Redesigning a minibinder against Mycobacterium bovis Mb0601

Target, the GntR-type helix-turn-helix domain of the uncharacterized transcriptional regulator Mb0601: RSVPEEVFEQIATDVLTGEMPPGEALPSERRLAELLGVSRPAVREALKRLSAAGLVEVRQGDVTTVRDF

Starting binder, 89 residues: SEERRELIRIYQELVEIAQILLGLYQLLYAGEPQAGAVAASVAENVRILIRFYGMPVDAFSREELERRMRQQRRFIRLFRSRIRELRAQ

Here is the predicted structure of the unmutated complex.
């Protein structure tokens, strides 16, 4: 399993538990990379997949928020 | 198309995640002996981000677990519906 796929699973799991409700901002890409112990490109790829599925969206200033899916 | 196939794969993974969470909440709700091993694996991943935002997973009341089980069932139905829609295109 690739690092971006592992990052996707971890963030998706936290979103699906409801601990990050709709409208809430995720930690920054840099902070997520630090928290998860991975590269920033791996986080970026995972967020792109989450966005494609409609779970999150990138807002102004590169802030990523949870969608009401 | 390749984009459609990739999106189907993403929703399949989301179904799997929701099924794992549903199973965890069901085991915790019923008090099953094996729930601790499953909960430890899931809670470790969630605990990383939850420490950032709030409360430990192992503090859920039975009423809260019921709510969480209903939520995961709703997500599974939603993601399966989206897979069906994509396959029909």
């Amino acid at each position: 399993r690739s690092v971006p796929e592992e990052v996707f699973e971890q963030i998706a799991t936290d979103v699906l538990t409801g601990e990050m409700p709709p409208g809430e901002a995720l930690p920054s890409e840099r902070r997520l990379a630090e928290l998860l112990g991975v590269s920033r490109p791996a986080v970026r790829e995972a967020l792109k997949r989450l966005s494609a599925a409609g779970l999150v969206e990138v807002r102004q200033g590169d802030v990523t928020t949870v969608r009401d899916f | 198309s390749e984009e459609r196939r990739e999106l189907i794969r993403i929703y399949q993974e989301l179904v799997e995640i929701a099924q794992i969470l549903l199973g965890l909440y069901q085991l915790l709700y019923a008090g099953e002996p094996q729930a601790g091993a499953v909960a430890a694996s899931v809670a470790e991943n969630v605990r990383i981000l939850i420490r950032f935002y709030g409360m430990p997973v192992d503090a859920f009341s039975r009423e809260e677990l019921e709510r969480r089980m209903r939520q995961q069932r709703r997500f599974i139905r939603l993601f399966r519906s989206r897979i069906r829609e994509l396959r029909a295109q």

The target site combines nonpolar side chains (Phe8, Leu16, Ala52, Ala53, Leu55, Phe69) with acidic ones (Glu9, Asp14, Glu19) and the basic Arg49. Binder helix 1 lays Leu7, Ile10, Leu14, Ile17 and Leu21 along it, while helix 4 contributes Phe75, Leu78 and Phe79. All structures and binding outcomes here are computer predictions, not measurements.

Each mutant is made from the best design so far, called the template, and compared with it. Target residues are always identified as such; all others are the binder's.

1. Q: What do Gln12Glu, Glu13Arg and Phe75Tyr do together? A: They leave predicted binding about the same, and none is kept. In helix 1, Arg13 turns a like-charge pairing with target Glu9 into a salt bridge, but sits near target Arg1. Tyr75 keeps the contacts of Phe75, and position 12 makes no steady contact. Binder Glu6 loses its salt bridge to target Arg49, possibly offsetting the new one.

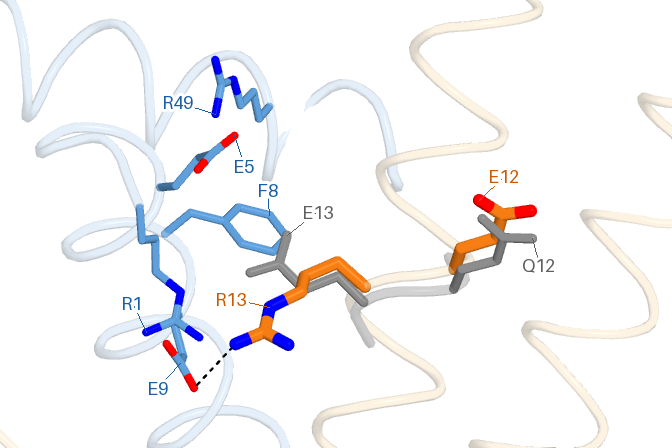
Glu13Arg and Gln12Glu with target Arg1, Phe8 and Glu9, showing old side chains in gray, new ones in orange and target residues in blue. Here and below, any dashes link polar atoms that lie close in one sampled model; the description keeps to bonds found in a majority of the models.

2. Q: How does Glu13Gln fare alone? A: Predicted binding is essentially unchanged, so the template stays. Glutamine still rests against target Phe8 and removes the negative charge beside target Glu9. Relieving that repulsion appears insufficient by itself.

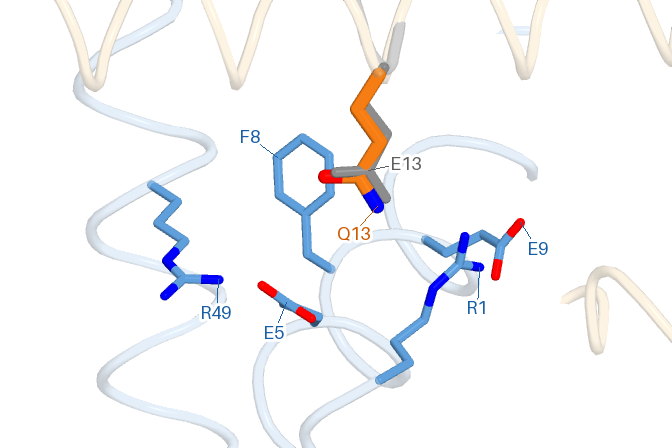
Glu13Gln with target Arg1, Phe8 and Glu9.

3. Q: What follows from Tyr11Ile, Glu13Ser and Leu24Phe, all in helix 1? A: This mutant is predicted to strengthen binding slightly and becomes the template. Ile11 gives up the tyrosine's packing and backbone hydrogen bond with target Ala53, Ser13 only grazes target Phe8, and position 24 has no steady contact. The binder shifts, however: Asn45 hydrogen-bonds to target Glu9, and Arg51 meets target Thr13 and forms a salt bridge with target Asp14. These new contacts may outweigh those lost, though no single substitution can be credited.

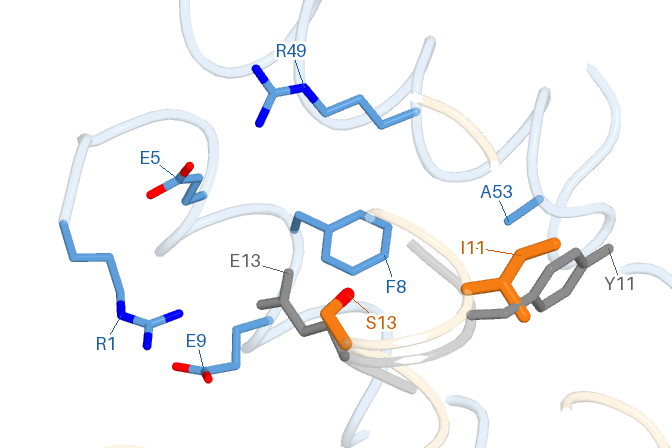
Glu13Ser and Tyr11Ile with target Phe8, Glu9 and Ala53.

4. Q: What is the effect of Ile10Glu? A: It is predicted to weaken binding greatly and is discarded. Ile10 lies against target Phe8 and Arg49, whereas the mutant cannot be placed reliably on the target. Glutamate could in principle pair with the arginine, but burying a charge beside the aromatic ring probably costs too much.

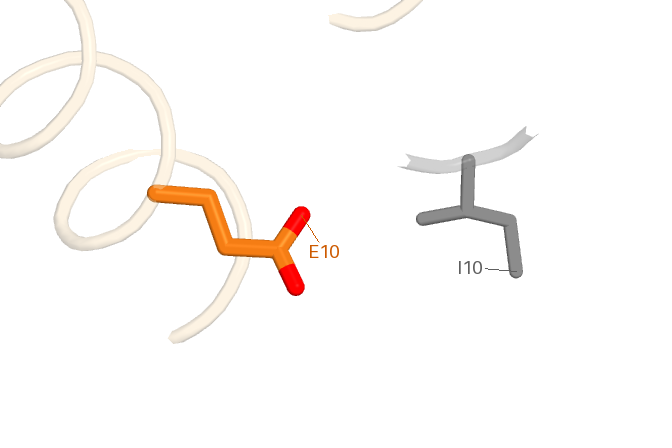
Ile10Glu, with the old binder overlaid on the new pose.

5. Q: What does Arg82Trp do in helix 4? A: Predicted binding hardly moves, and Arg82 stays. The arginine hydrogen-bonds to the backbone of target Ala52 and Ala53, while tryptophan leans on target Ala53 instead. Trading polar bonds for nonpolar contact seems roughly even here.

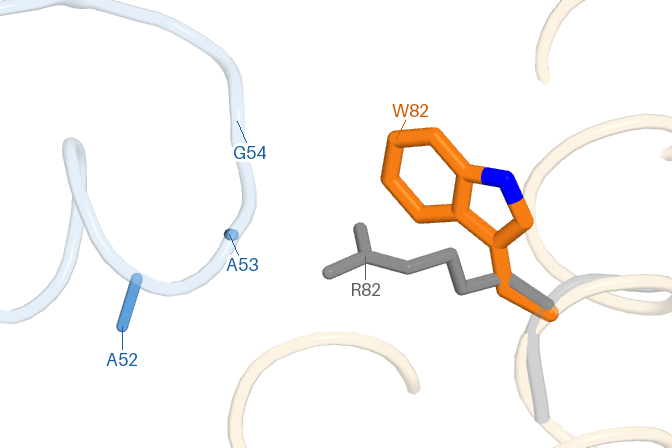
Arg82Trp with target Ala52, Ala53 and Gly54.

6. Q: How do Ser13Met, Leu14Met and Ile17Tyr fare? A: A large weakening of binding is predicted, so the template stands. Both methionines keep their predecessors' partners. Tyr17 gains a hydrogen bond to target Glu9 but leaves target Thr13, while Asn45 loses its bond to target Glu9 and Ile10 parts from target Arg49. The bulky ring may fit poorly in the isoleucine's place, but its effect is not isolated.

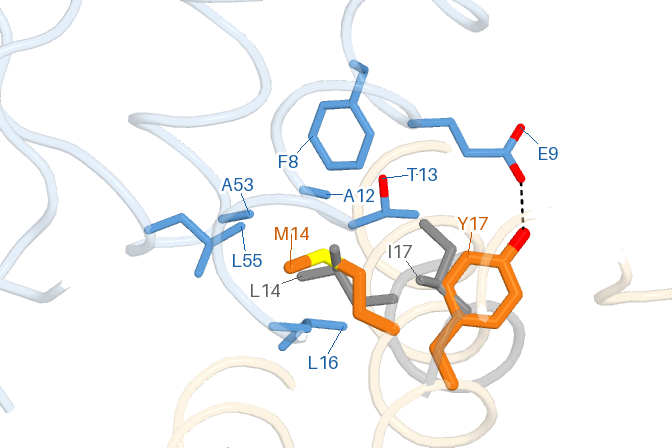
Leu14Met and Ile17Tyr with target Phe8, Glu9, Thr13, Leu16 and Leu55.

7. Q: What happens with Leu7Trp, Ile10Leu and Arg51Lys? A: Together they are predicted to weaken binding sharply and are dropped. In the template, Leu7 touches target Ala52, Ile10 covers target Phe8 and Arg49, and Arg51 pairs with target Asp14. The mutant has no dependable bound arrangement. Crowding by tryptophan, altered branching at position 10 and lysine's shorter reach are all possible causes.

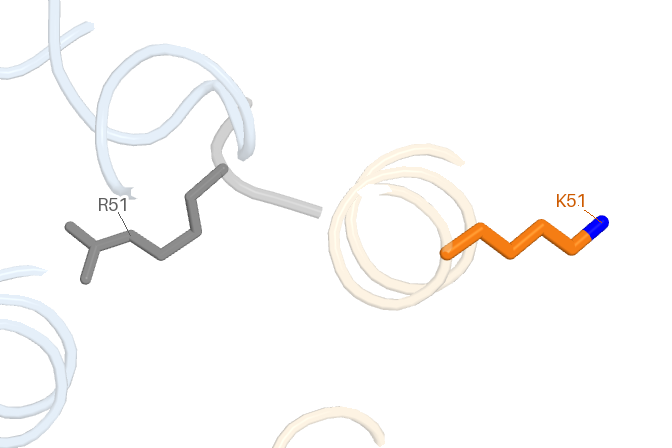
Arg51Lys, with the old binder overlaid on the new pose.

8. Q: What does Ser13Arg do alone? A: It is predicted to strengthen binding slightly and joins the template. Where serine merely brushes target Phe8, arginine lies against target Phe8 and Glu9 and forms a salt bridge with the latter. Its long, positively tipped chain seems to suit a ring beside an acid, despite nearby target Arg1 and the loss of the Asn45 hydrogen bond. Mutant 1 shows no gain with Arg13, so context probably matters.

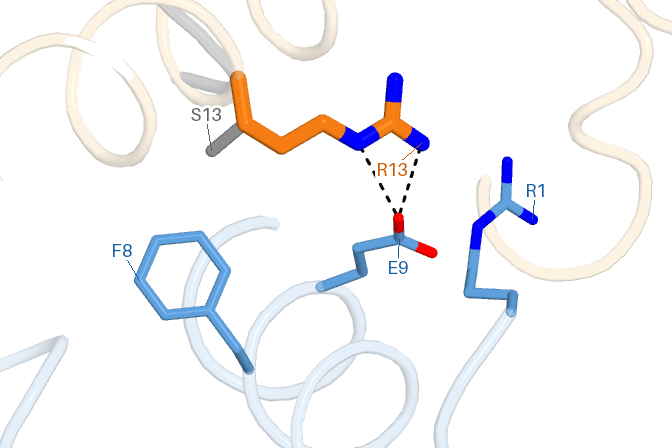
Ser13Arg with target Arg1, Phe8 and Glu9.

9. Q: How does Phe75Tyr fare by itself? A: No appreciable change in binding is predicted, and the template is retained. Either ring sits against target Leu16 and Phe69, and the added hydroxyl finds no steady partner on the target. Arg47 loses a salt bridge with target Glu6 at no evident net cost.

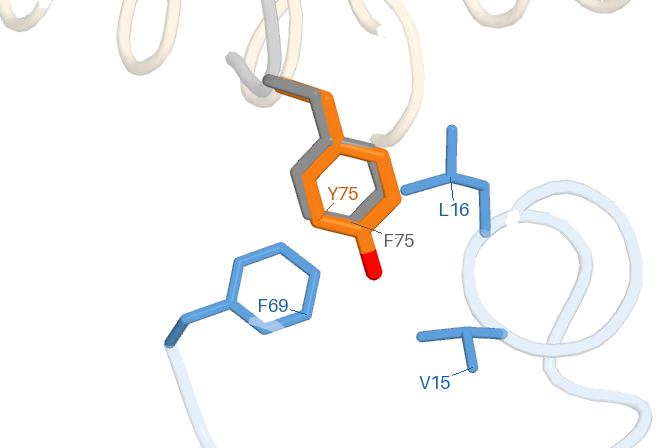
Phe75Tyr with target Val15, Leu16 and Phe69.

10. Q: What if Phe75Tyr comes with Ile11Tyr and Tyr29Phe? A: The combination is predicted to weaken binding and is set aside. Tyr11 recovers its packing and backbone hydrogen bond with target Ala53, Tyr75 keeps the same partners, and position 29 makes no steady contact. Helix 3, however, loses the salt bridges from Arg47 to target Glu6 and from Arg51 to target Asp14. Given mutant 9, the second loss is the likelier explanation.

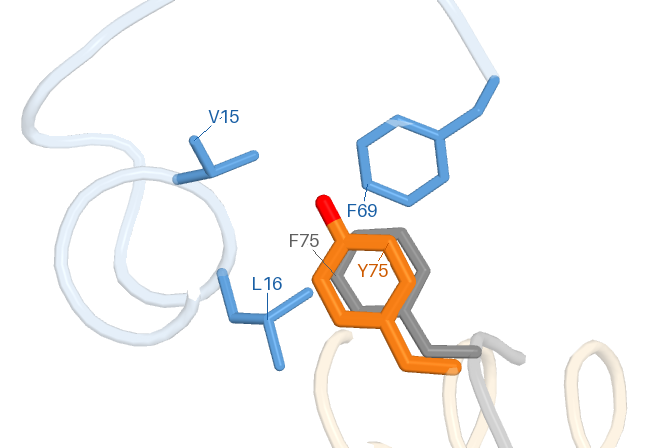
Phe75Tyr beside target Val15, Leu16 and Phe69.

11. Q: What about Ile11Tyr, Tyr53Arg and Phe75Tyr? A: Weaker binding is predicted, and none is carried forward. Positions 11 and 75 behave as in mutant 10. Loop residue 53, previously without a steady partner, now bonds to the backbone of target Glu19, touches target Met20 and pairs with target Glu24. Yet the binder shifts, Arg13 leaves target Phe8, and the same helix 3 salt bridges break. The new contacts may come at the expense of more useful ones.

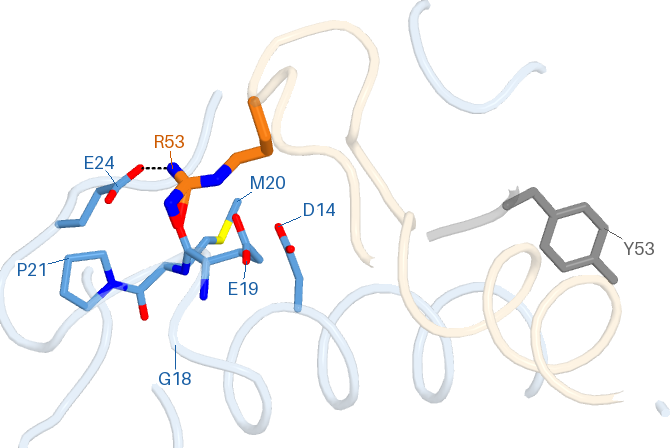
Tyr53Arg with target Glu19, Met20 and Glu24, the old binder overlaid on the new pose.

12. Q: What do Leu7Val, Ile10Ser and Arg13His do? A: Predicted binding stays about level, leaving the template in place. Val7 still reaches target Ala52, and Ser10 keeps target Phe8 but not target Arg49. His13 retains target Phe8 and replaces the salt bridge to target Glu9 with a hydrogen bond. A small neutral residue is thus tolerated at position 10 in this company, suggesting that charge is the problem in mutant 4.

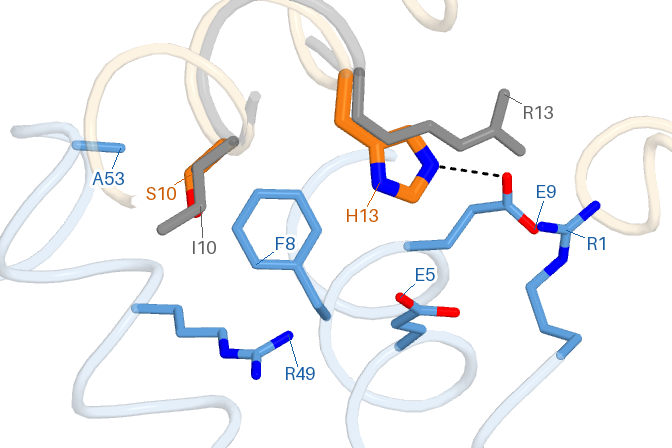
Arg13His and Ile10Ser with target Phe8, Glu9 and Arg49.

13. Q: What results from Leu14Val, Leu78Glu and Phe79Trp? A: They are predicted to weaken binding and are not adopted. The shorter Val14 no longer reaches target Leu55, and Glu78 gives up the leucine's contact with target Phe69. Trp79 gains a hydrogen bond to the backbone of target Ala53 but loses target Leu16. Each thins the nonpolar packing, a plausible shared cause.

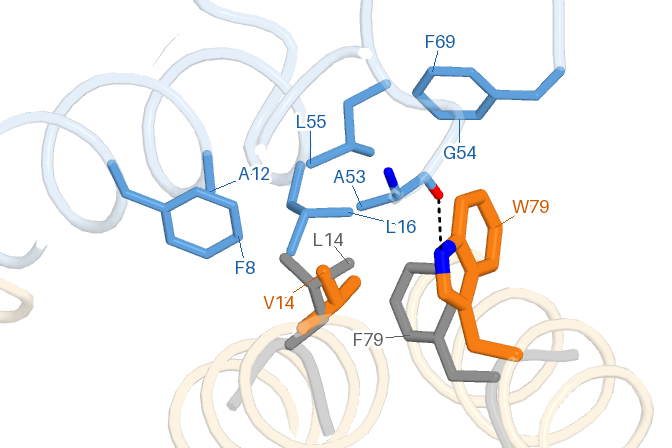
Phe79Trp and Leu14Val with target Phe8, Leu16, Ala53, Leu55 and Phe69.

14. Q: What does Glu6Trp do near the start of binder helix 1? A: It is predicted to weaken binding, so the glutamate stays. That glutamate only skims target Arg49, whereas tryptophan settles against target Arg49 and Ala52. Arg13 meanwhile loses target Phe8, which may contribute, but the contacts do not clearly explain the result.

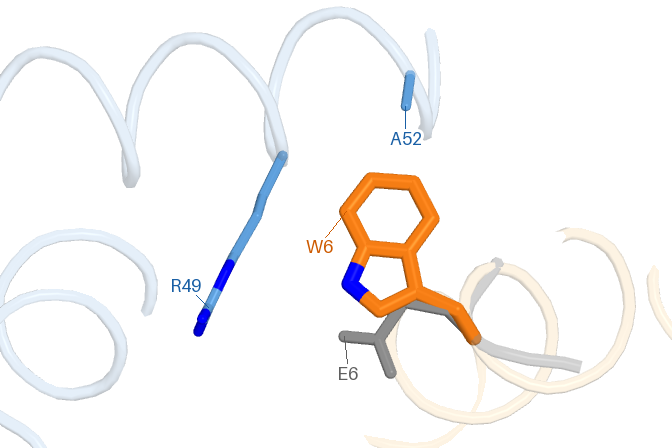
Glu6Trp with target Arg49 and Ala52.

15. Q: How do Ile17Ala, Gln72Ile and Phe75Thr fare? A: Binding is predicted to weaken greatly, and the template is unchanged. Ala17 loses target Glu9 and Leu16, Ile72 cannot make glutamine's hydrogen bond to the backbone of target Leu16, and Thr75 loses target Leu16 and Phe69. The binder docks differently, probably because so much of its hold around target Leu16 disappears at once.

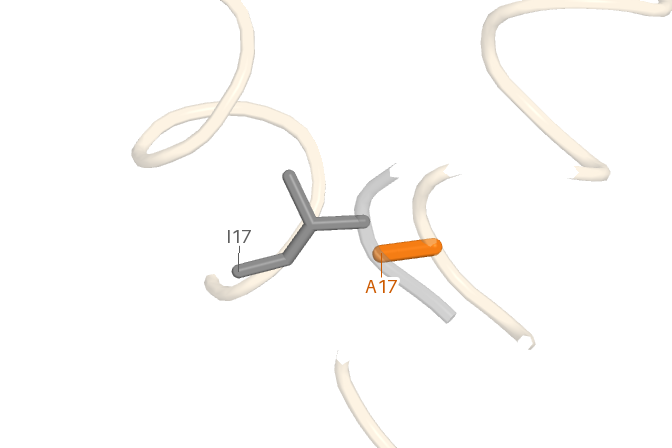
Ile17Ala, with the old binder overlaid on the new pose.

16. Q: What is the effect of Gln12Glu, Ser41Tyr and Phe75Tyr? A: A slight strengthening of binding is predicted, making this mutant the template. Neither position 12 nor position 41, in helix 2, steadily touches the target, and Tyr75 keeps target Leu16 and Phe69. Elsewhere, target Glu9 gains a salt bridge from Arg47 and packing from Ile48. Since Phe75Tyr alone is neutral, the benefit may arise indirectly through helix 3.

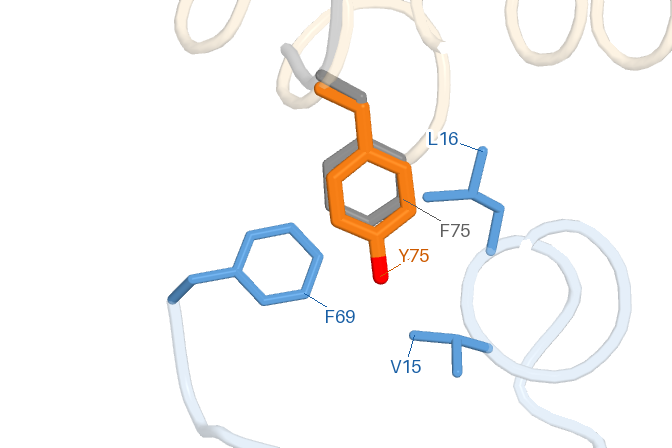
Phe75Tyr alongside target Val15, Leu16 and Phe69.

17. Q: What happens with Arg47Lys, Arg74Leu and Tyr75Met? A: Predicted binding is much the same, and none is kept. Lys47 still pairs with target Glu6 but not target Glu9, and Leu74 loses a hydrogen bond to the backbone of target Phe69. Met75 still covers target Leu16 and Phe69, suggesting that this position needs nonpolar bulk more than a ring.

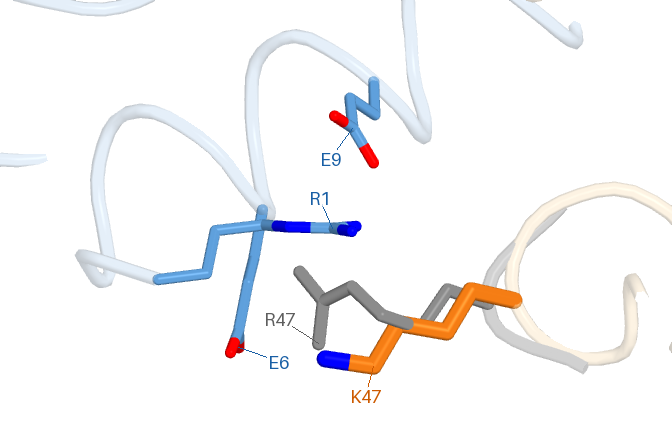
Arg47Lys with target Arg1, Glu6 and Glu9.

18. Q: What do Ile11Tyr, Glu32Arg and Pro33Glu do? A: They are predicted to strengthen binding slightly and enter the template. Ile11 scarcely reaches target Ala53, whereas Tyr11 rests on it and hydrogen-bonds to its backbone. Loop positions 32 and 33 make no steady contact before or after. Unlike in mutants 10 and 11, Arg51 keeps its salt bridge to target Asp14, which may let the tyrosine help, although the loop substitutions could also contribute.

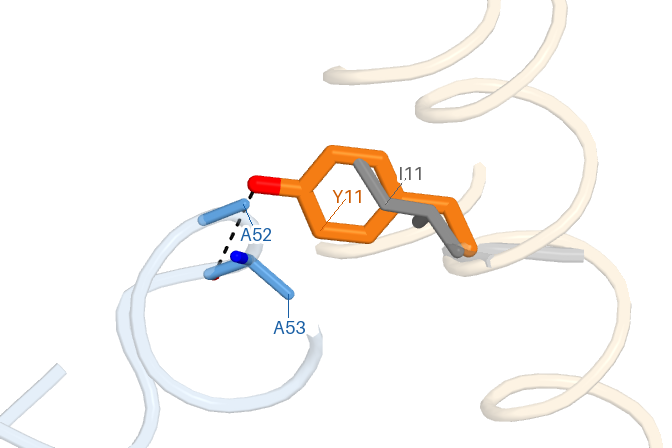
Ile11Tyr with target Ala52 and Ala53.

Mutant 18 is the best design overall, and its small accumulated gains are predicted to strengthen binding greatly over the start. It carries Gln12Glu, Glu13Arg, Leu24Phe, Glu32Arg, Pro33Glu, Ser41Tyr and Phe75Tyr, with the original Tyr11 restored.

Final binder: SEERRELIRIYERLVEIAQILLGFYQLLYAGREQAGAVAAYVAENVRILIRFYGMPVDAFSREELERRMRQQRRYIRLFRSRIRELRAQ

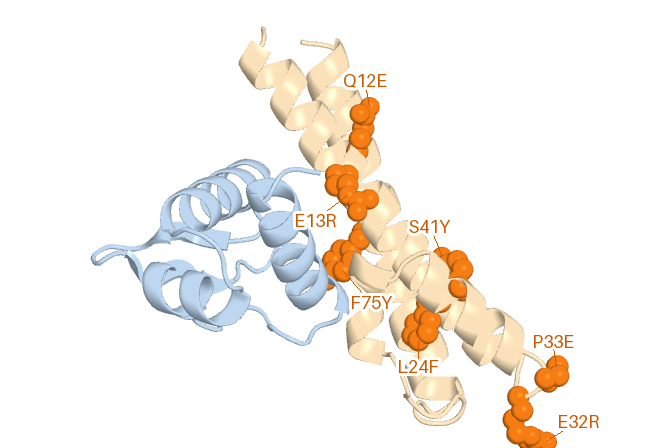
The whole final complex, with the target pale blue, the binder pale orange and side chains that differ from the start as orange spheres.

The predictions favor a binder that covers the target's nonpolar patch: Ile10 and Leu14 on target Phe8, Ile17 and Leu21 on target Thr13 and Leu16, and Leu78, Phe79 and a sizeable residue at 75 (Phe, Tyr or Met) across target Leu16, Leu55 and Phe69. They also favor positive side chains facing the target's acids, with Arg13 and Arg47 at target Glu9 and Arg51 at target Asp14 and Glu19. Hydrogen-bond donors complete the interface, Gln72 reaching the backbone of target Leu16, and Tyr11 and Arg82 that of target Ala53, though Tyr11 depends on context and Arg82 is replaceable. The predictions disfavor glutamate at binder position 10, tryptophan at binder position 6, combinations that strip or crowd the central packing, and new contacts won at the cost of the salt bridge to target Asp14.